Scientist: An aspartate on a loop of the target, an isochorismatase from Enterococcus, offers its negative charge to arginines of the starting nanobody.

The target sequence is MLVIIDMQNQVLDPTSDFYVPGSEELVDRIAQRLAKARENNELVLFTRDIPIEKKGVEEEIPALQLIPKLAPLPNERVIKKYYFTLPPEKLIEPRIVKLS

The nanobody starts as EVQLVESGGGLVQPGGSLRLSCAASGFTIDDRRLAWFRQAPGKEREGVSGINPRRGITYYADSVKGRFTISSDNAKNTVYLQMNSLRPEDTAVYYCARPDPYAPFNLKPEDYEYWGKGTLVTVSS

The two are predicted to dock like this:
Amino acid sequence: MLVIIDMQNQVLDPTSDFYVPGSEELVDRIAQRLAKARENNELVLFTRDIPIEKKGVEEEIPALQLIPKLAPLPNERVIKKYYFTLPPEKLIEPRIVKLS
Amino acid sequence: EVQLVESGGGLVQPGGSLRLSCAASGFTIDDRRLAWFRQAPGKEREGVSGINPRRGITYYADSVKGRFTISSDNAKNTVYLQMNSLRPEDTAVYYCARPDPYAPFNLKPEDYEYWGKGTLVTVSS
């Protein structure tokens, strides 16, 4: 099973507080792995990280949407995770694709 | 608690210069976007300049390009607006503001959640 974790638009936006340097290259690597997973009929799961204060309006916030290049197919599940807003330290690391 | 405190406003002659300061507390500016707005009497609040200190990216309204410079000093947790070649139409209360972290970075007041109380700049003979 391939798990794609929190690959949301905000990590690609250089003006965002959540921008991840090198994310453009990371997205390309994940897209290649995703294509291979789909070719091999591997199960694919997506997660979205949503601050609790945006619950109920997250679909109106482009920064919180999944990156279009990594868009899920209709048969692939997307799990929304709700959290309290964290200190900006999470802006330093790109999200790691979990391979299992 | 998040606070933004502006200072450095005053009376200056046309063609003069002022430097405004925005001292931040309750957060570290080196990873947060900040902007300057201004409001002249009888007018709507308008965006002046913005900075993303982590990326070193700056934005300016067309009316201030080439005259104003936004900068930051992470050690002092402070953002500056250097205003040169001041004109009477620059007369306004100047505000420092921090956007909603999930909103697009722009100079639209509705996307900003924290505001300072402002500092008055008067450009007059």

With each chain numbered sequentially, not by an antibody scheme, how do they meet?

Colleague: Every structure and binding outcome here is computed rather than measured. That aspartate, D17, forms salt bridges with the binder's R32 and R33 in CDR1. In CDR2, N52, R55 and I57 meet target T15, Y19 and P14, respectively. In CDR3, D100 pairs with target K54, P101 and Y102 lie against target F18, and F105 rests on target T15.

Scientist: The start is our reference until a design beats it. Is N52L something I'd regret ordering?

Colleague: No, it improves predicted binding. The CDR2 asparagine hydrogen-bonds to the backbone of target T15, whereas leucine rests against that residue. Nonpolar contact may be worth more here than a hydrogen bond that competes with water. This design becomes the reference.

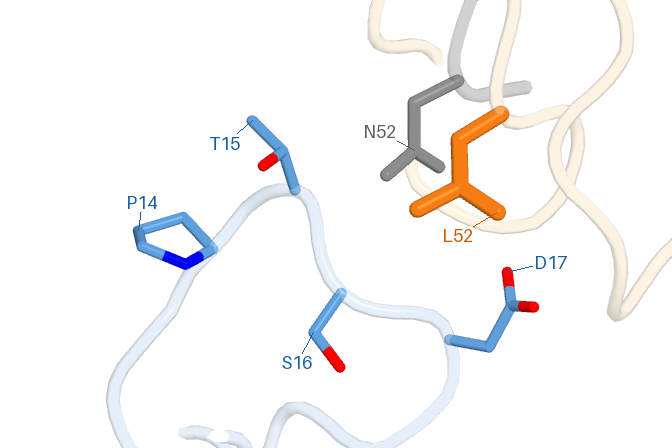
N52L is shown with the old side chain gray, the new one orange, and target P14, T15, S16 and D17 blue. Throughout, dashed lines are the polar contacts of just the one model drawn; some don't hold up in repeat predictions, and the text doesn't count them.

Scientist: Give a verdict on Y102L: tighter, looser or the same?

Colleague: Much looser, by prediction. This CDR3 tyrosine nestles among target Q10, F18, P51, K54 and L64 and hydrogen-bonds to target Y83. With leucine, the binder has no reliable placement. Leucine presumably lacks the reach and flat surface for this spot, and cannot make the hydrogen bond.

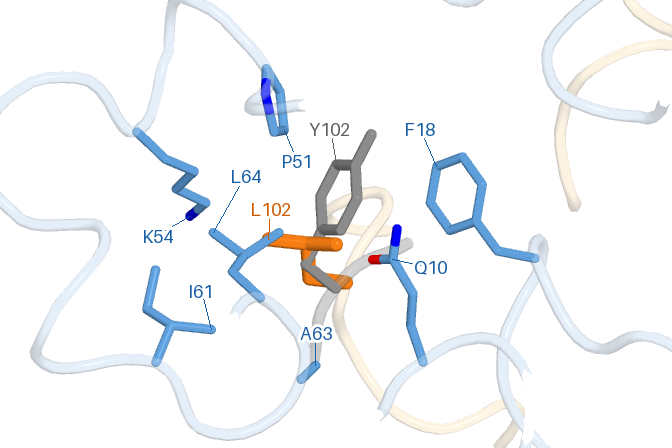
Y102L is shown among target residues including Q10, F18, P51, K54 and L64.

Scientist: What verdict would you give Y102R?

Colleague: Unfavourable; predicted binding drops sharply, and again the binder's position is uncertain. Arginine has length and hydrogen-bond donors, but a flexible, charged chain probably makes a poor substitute for a ring beside target F18, L64 and the positive K54. Y102 stays.

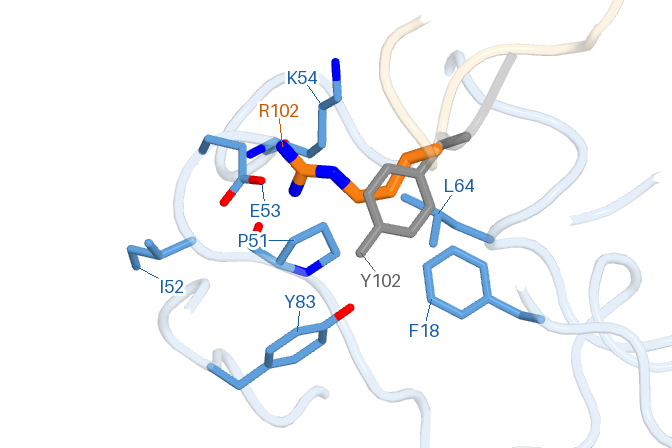
Y102R is laid onto the earlier design's pose, near target F18, P51, K54, L64 and Y83.

Scientist: Is binding better after F105H, or not?

Colleague: It's predicted to be worse. Either ring at this CDR3 position lies against target T15, but binder R33 loses its close packing with target D17. The smaller, more polar histidine may support this part of the interface less well. We keep F105.

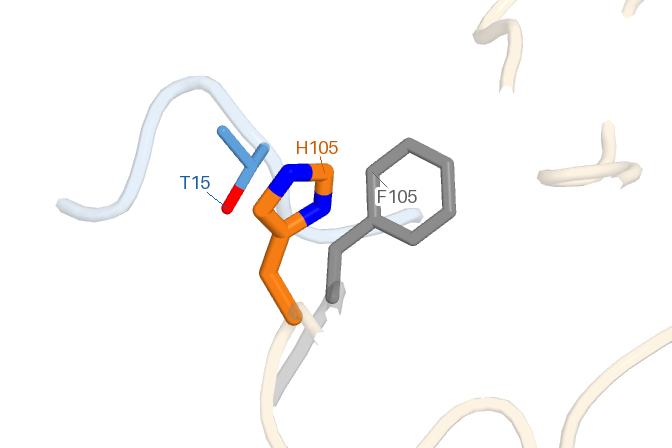
F105H is shown beside target T15.

Scientist: How would you describe the impact of R33E?

Colleague: Strongly negative, the prediction says. R33 in CDR1 leans on target D17, with both a salt bridge and a backbone hydrogen bond to it. Glutamate leaves no dependable bound arrangement, plausibly because reversing the charge turns attraction into repulsion. The reference stands.

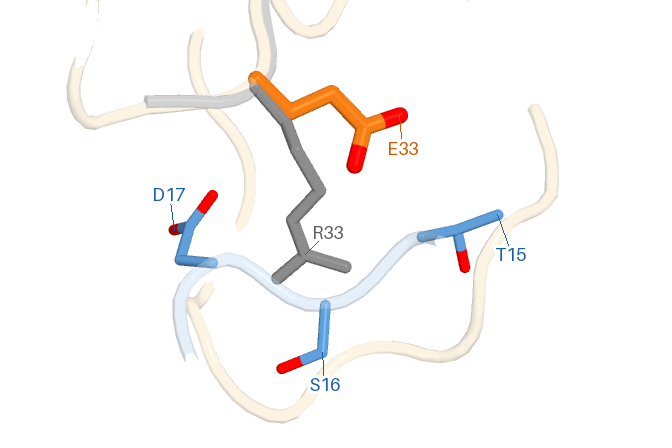
R33E is laid onto the earlier design's pose, beside target T15, S16 and D17.

Scientist: Is Y59R a gain-of-affinity edit?

Colleague: Yes, predicted affinity improves. Tyrosine and arginine at this CDR2 position both only graze target T15, so the contacts don't explain the gain. The reference now carries N52L and Y59R.

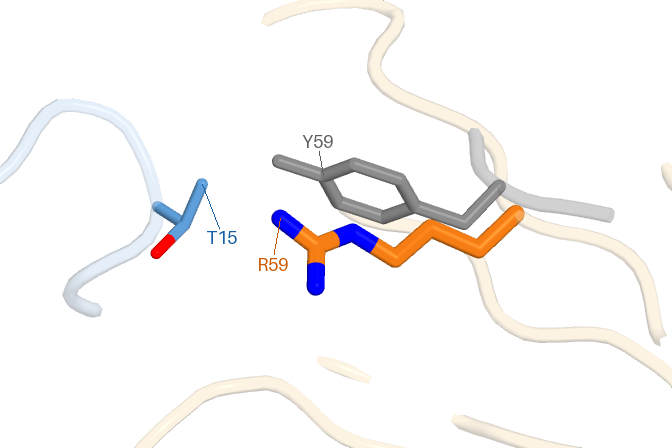
Y59R is shown with target T15.

Scientist: Would I regret ordering P101V?

Colleague: Probably; modelled binding gets far worse. The CDR3 proline sits against target F18, and the valine design can't be placed with confidence. Valine is also small and nonpolar, so proline's particular shape, or its restraint of the backbone, may be what matters. P101 stays.

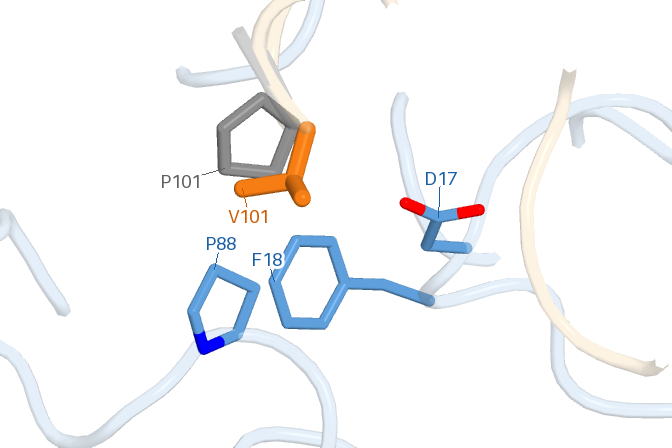
P101V is shown with target D17, F18 and P88.

Scientist: And P101W: tighter, looser or the same?

Colleague: Far looser in the prediction, with no trustworthy pose. Tryptophan could in principle stack on target F18, but its extra surface apparently cannot replace proline's compact ring. The reference is unchanged.

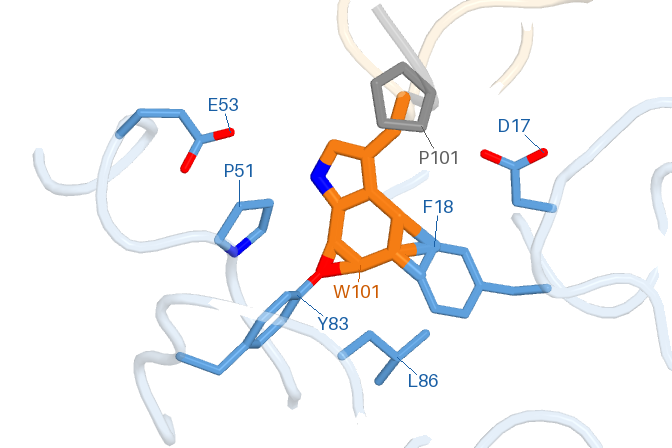
P101W is shown among target residues including D17, F18, P51 and Y83.

Scientist: What's your verdict on P101R and Y102H together?

Colleague: Unfavourable; computed binding goes down. R101 keeps the contact with target F18 and adds packing and a salt bridge with target D17. H102 still meets target F18, P51 and L64, but loses Q10 and the hydrogen bond to Y83. Binder R33 also loses its backbone hydrogen bond to D17. The new charge pair seems not to cover those losses, though the edits' effects can't be separated. Neither is kept.

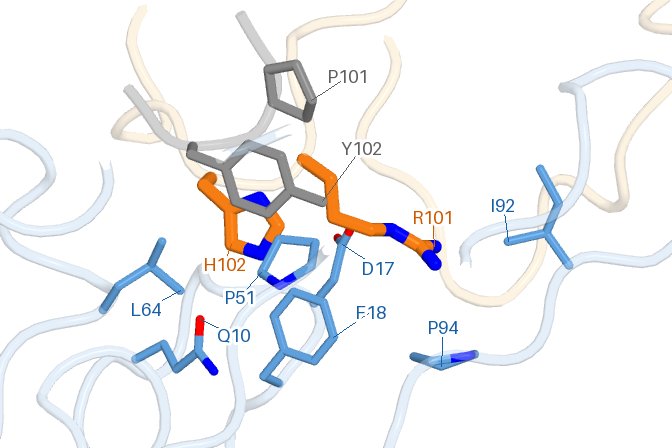
P101R and Y102H are shown with target residues including Q10, D17, F18, P51 and L64.

Scientist: Is binding better after F105M?

Colleague: No, it's expected to be worse. Methionine lies against target T15 as phenylalanine does, so the contacts offer no clear reason. Since histidine also falls short, I'd infer that this position prefers a large nonpolar ring. F105 remains.

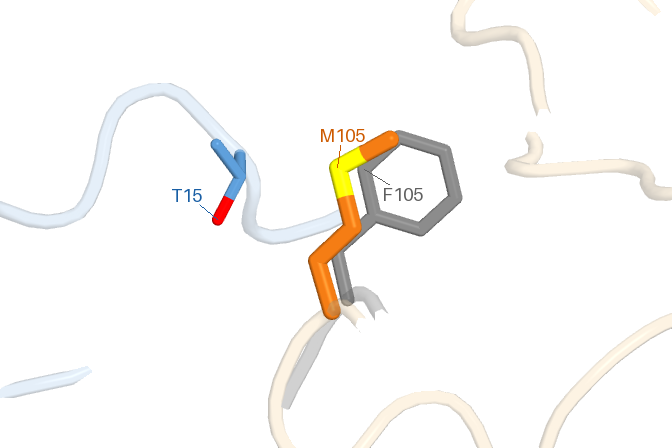
F105M is shown next to target T15.

Scientist: How would you describe the impact of T28S?

Colleague: Negligible, going by the prediction. Either residue at this CDR1 position only brushes target E89, so threonine's extra methyl group seems to matter little. The reference keeps T28.

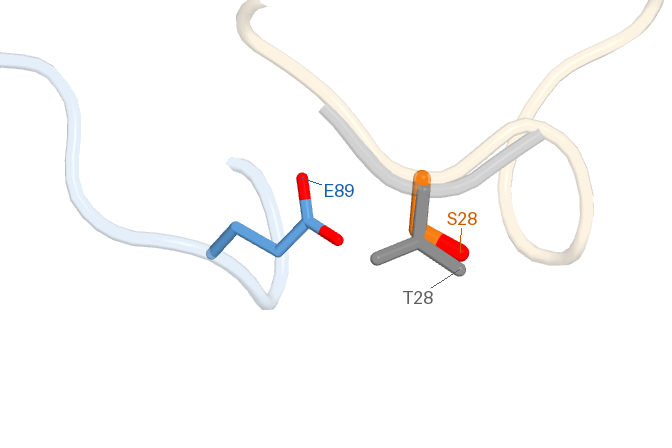
T28S is shown near target E89.

Scientist: Does R55G gain affinity?

Colleague: No, predicted affinity is about the same. Removing this CDR2 side chain gives up its contact with target Y19. However, binder R54 now lies against Y19 and hydrogen-bonds to the backbone of target S16, while binder P101 gains contact with target D17. Those gains may offset the loss. The reference keeps R55.

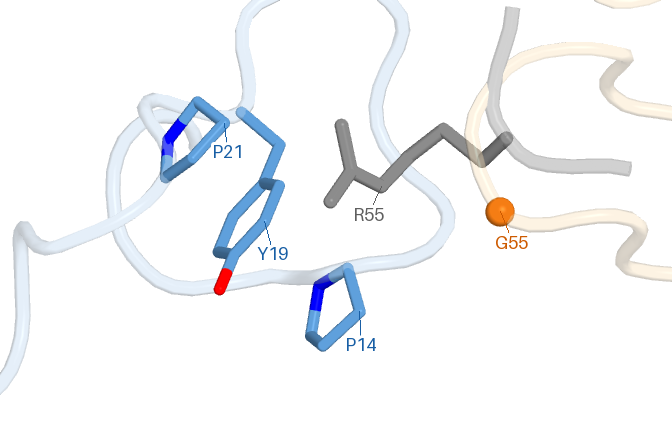
R55G is shown with target P14, Y19 and P21.

Scientist: Is L52P something I'd regret ordering?

Colleague: Probably; predicted binding gets worse. Proline keeps leucine's contact with target T15, but binder R55 comes off target Y19. Proline may bend CDR2 in a way that costs a neighbour its contact. L52 stays.

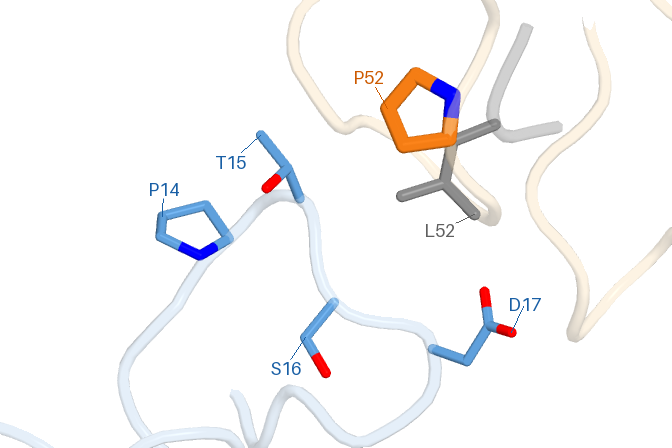
L52P is shown beside target P14, T15, S16 and D17.

Scientist: Give a verdict on D30N with P99L: tighter, looser or the same?

Colleague: Much tighter, as modelled. Neither position 30 in CDR1 nor 99 in CDR3 touches the target consistently, before or after. Elsewhere, binder R33 gains a hydrogen bond to the backbone of target T15, and binder Y102 now touches and hydrogen-bonds to target T85. The effect looks indirect: replacing proline may let CDR3 settle differently, and removing a negative charge may help near an acidic surface. Neither edit can take the credit alone, and both join the reference.

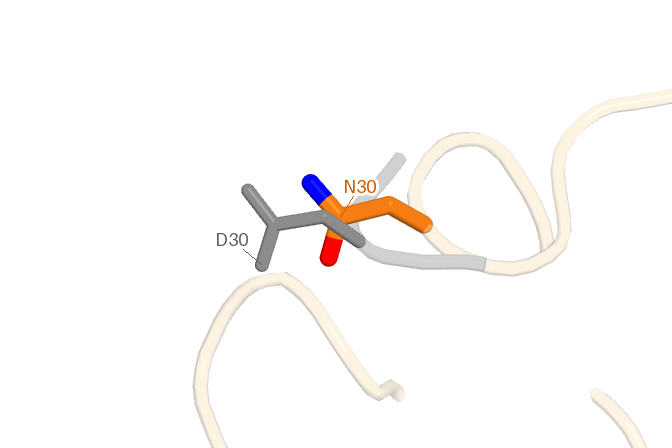
D30N is shown with no target residue close enough to be drawn.

Scientist: What verdict would you give R33H with R55K?

Colleague: Unfavourable; expected binding falls steeply. In the reference, R33 bonds to target T15 and D17, and R55 rests on target Y19. The edited design has no convincing placement. I suspect R33H, since histidine is shorter and mostly neutral and position 55 tolerates glycine, but this design doesn't isolate it. Both edits are dropped.

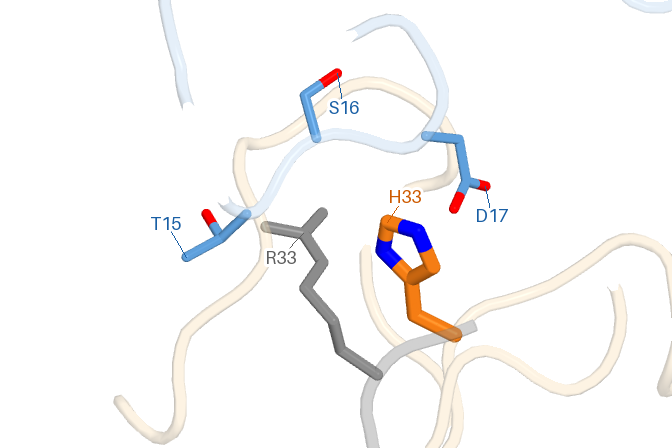
R33H is shown with target T15, S16 and D17.

Scientist: Is binding better after P101G, or not?

Colleague: It's predicted to be far worse. Where proline presses against target F18, glycine only skims F18 and D17. Binder Y102 loses its packing and hydrogen bond with target T85. Binder D31 is no longer close to the like-charged target E89, but any relief seems too small to compensate. As with the other replacements, losing proline may cost both fit and loop shape. We keep P101.

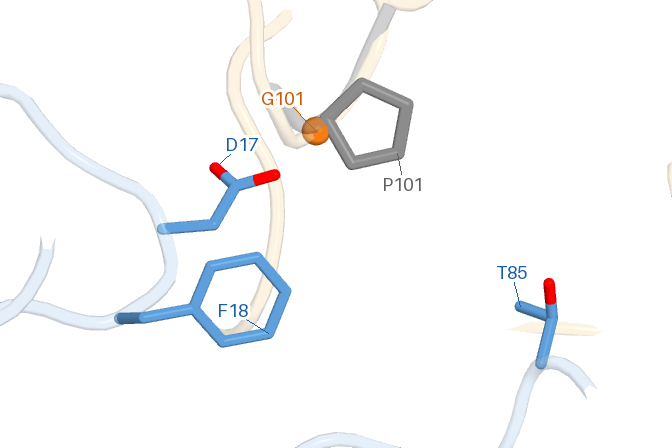
P101G is shown with target D17, F18 and T85.

Scientist: How would you describe the impact of R32I?

Colleague: Strongly negative for predicted binding, and the binder's pose becomes uncertain. Despite its salt bridge in the starting design, this CDR1 arginine makes only glancing contact with target D17, T85, L86 and P88 in the reference. That doesn't explain so large a loss, though its charge or its support of the loops may matter. R32 stays.

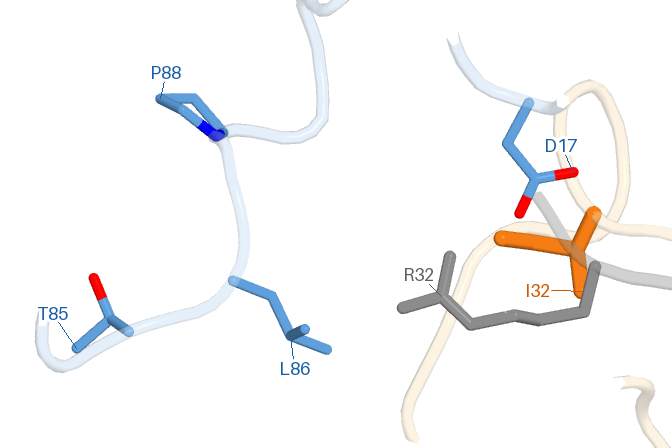
R32I is shown with target D17, T85, L86 and P88.

Scientist: Which design comes out best overall?

Colleague: The one carrying D30N, N52L, Y59R and P99L. It is predicted to bind far better than the start, with a confidently modelled interface.

Its sequence is EVQLVESGGGLVQPGGSLRLSCAASGFTINDRRLAWFRQAPGKEREGVSGILPRRGITRYADSVKGRFTISSDNAKNTVYLQMNSLRPEDTAVYYCARLDPYAPFNLKPEDYEYWGKGTLVTVSS

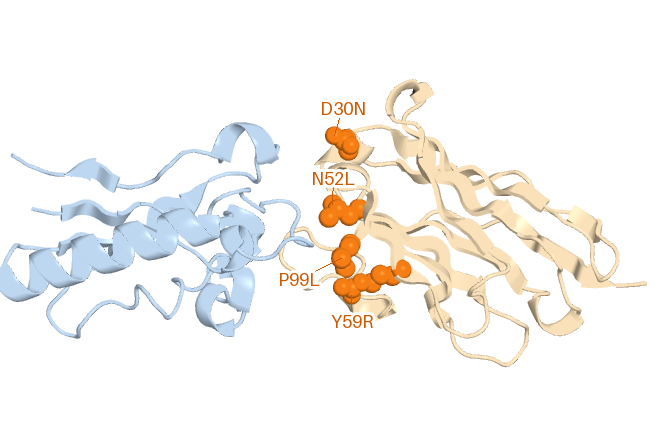
The final complex is shown with the target pale blue, the binder pale orange, and side chains that differ from the start as orange spheres.

Scientist: So what does this target want from a binder?

Colleague: The predictions favor a CDR3 with proline at 101 against target F18 and tyrosine at 102, its ring among target F18, P51 and L64, with hydrogen bonds to Y83 and T85. They favor arginine at binder 33 to pair with target D17, and at 32 despite its light contacts. Against target T15, they prefer nonpolar side chains: leucine at 52 and phenylalanine at 105. Binder D100 pairs with target K54, though no edit probes its worth.

They also favor Y59R and the D30N and P99L pair, which make little or no direct contact, while serine at 28 and glycine at 55 are tolerated. They argue against putting a negative charge at 33 opposite target D17, introducing proline at 52, replacing the proline at 101, or giving up the large aromatic rings at 102 and 105.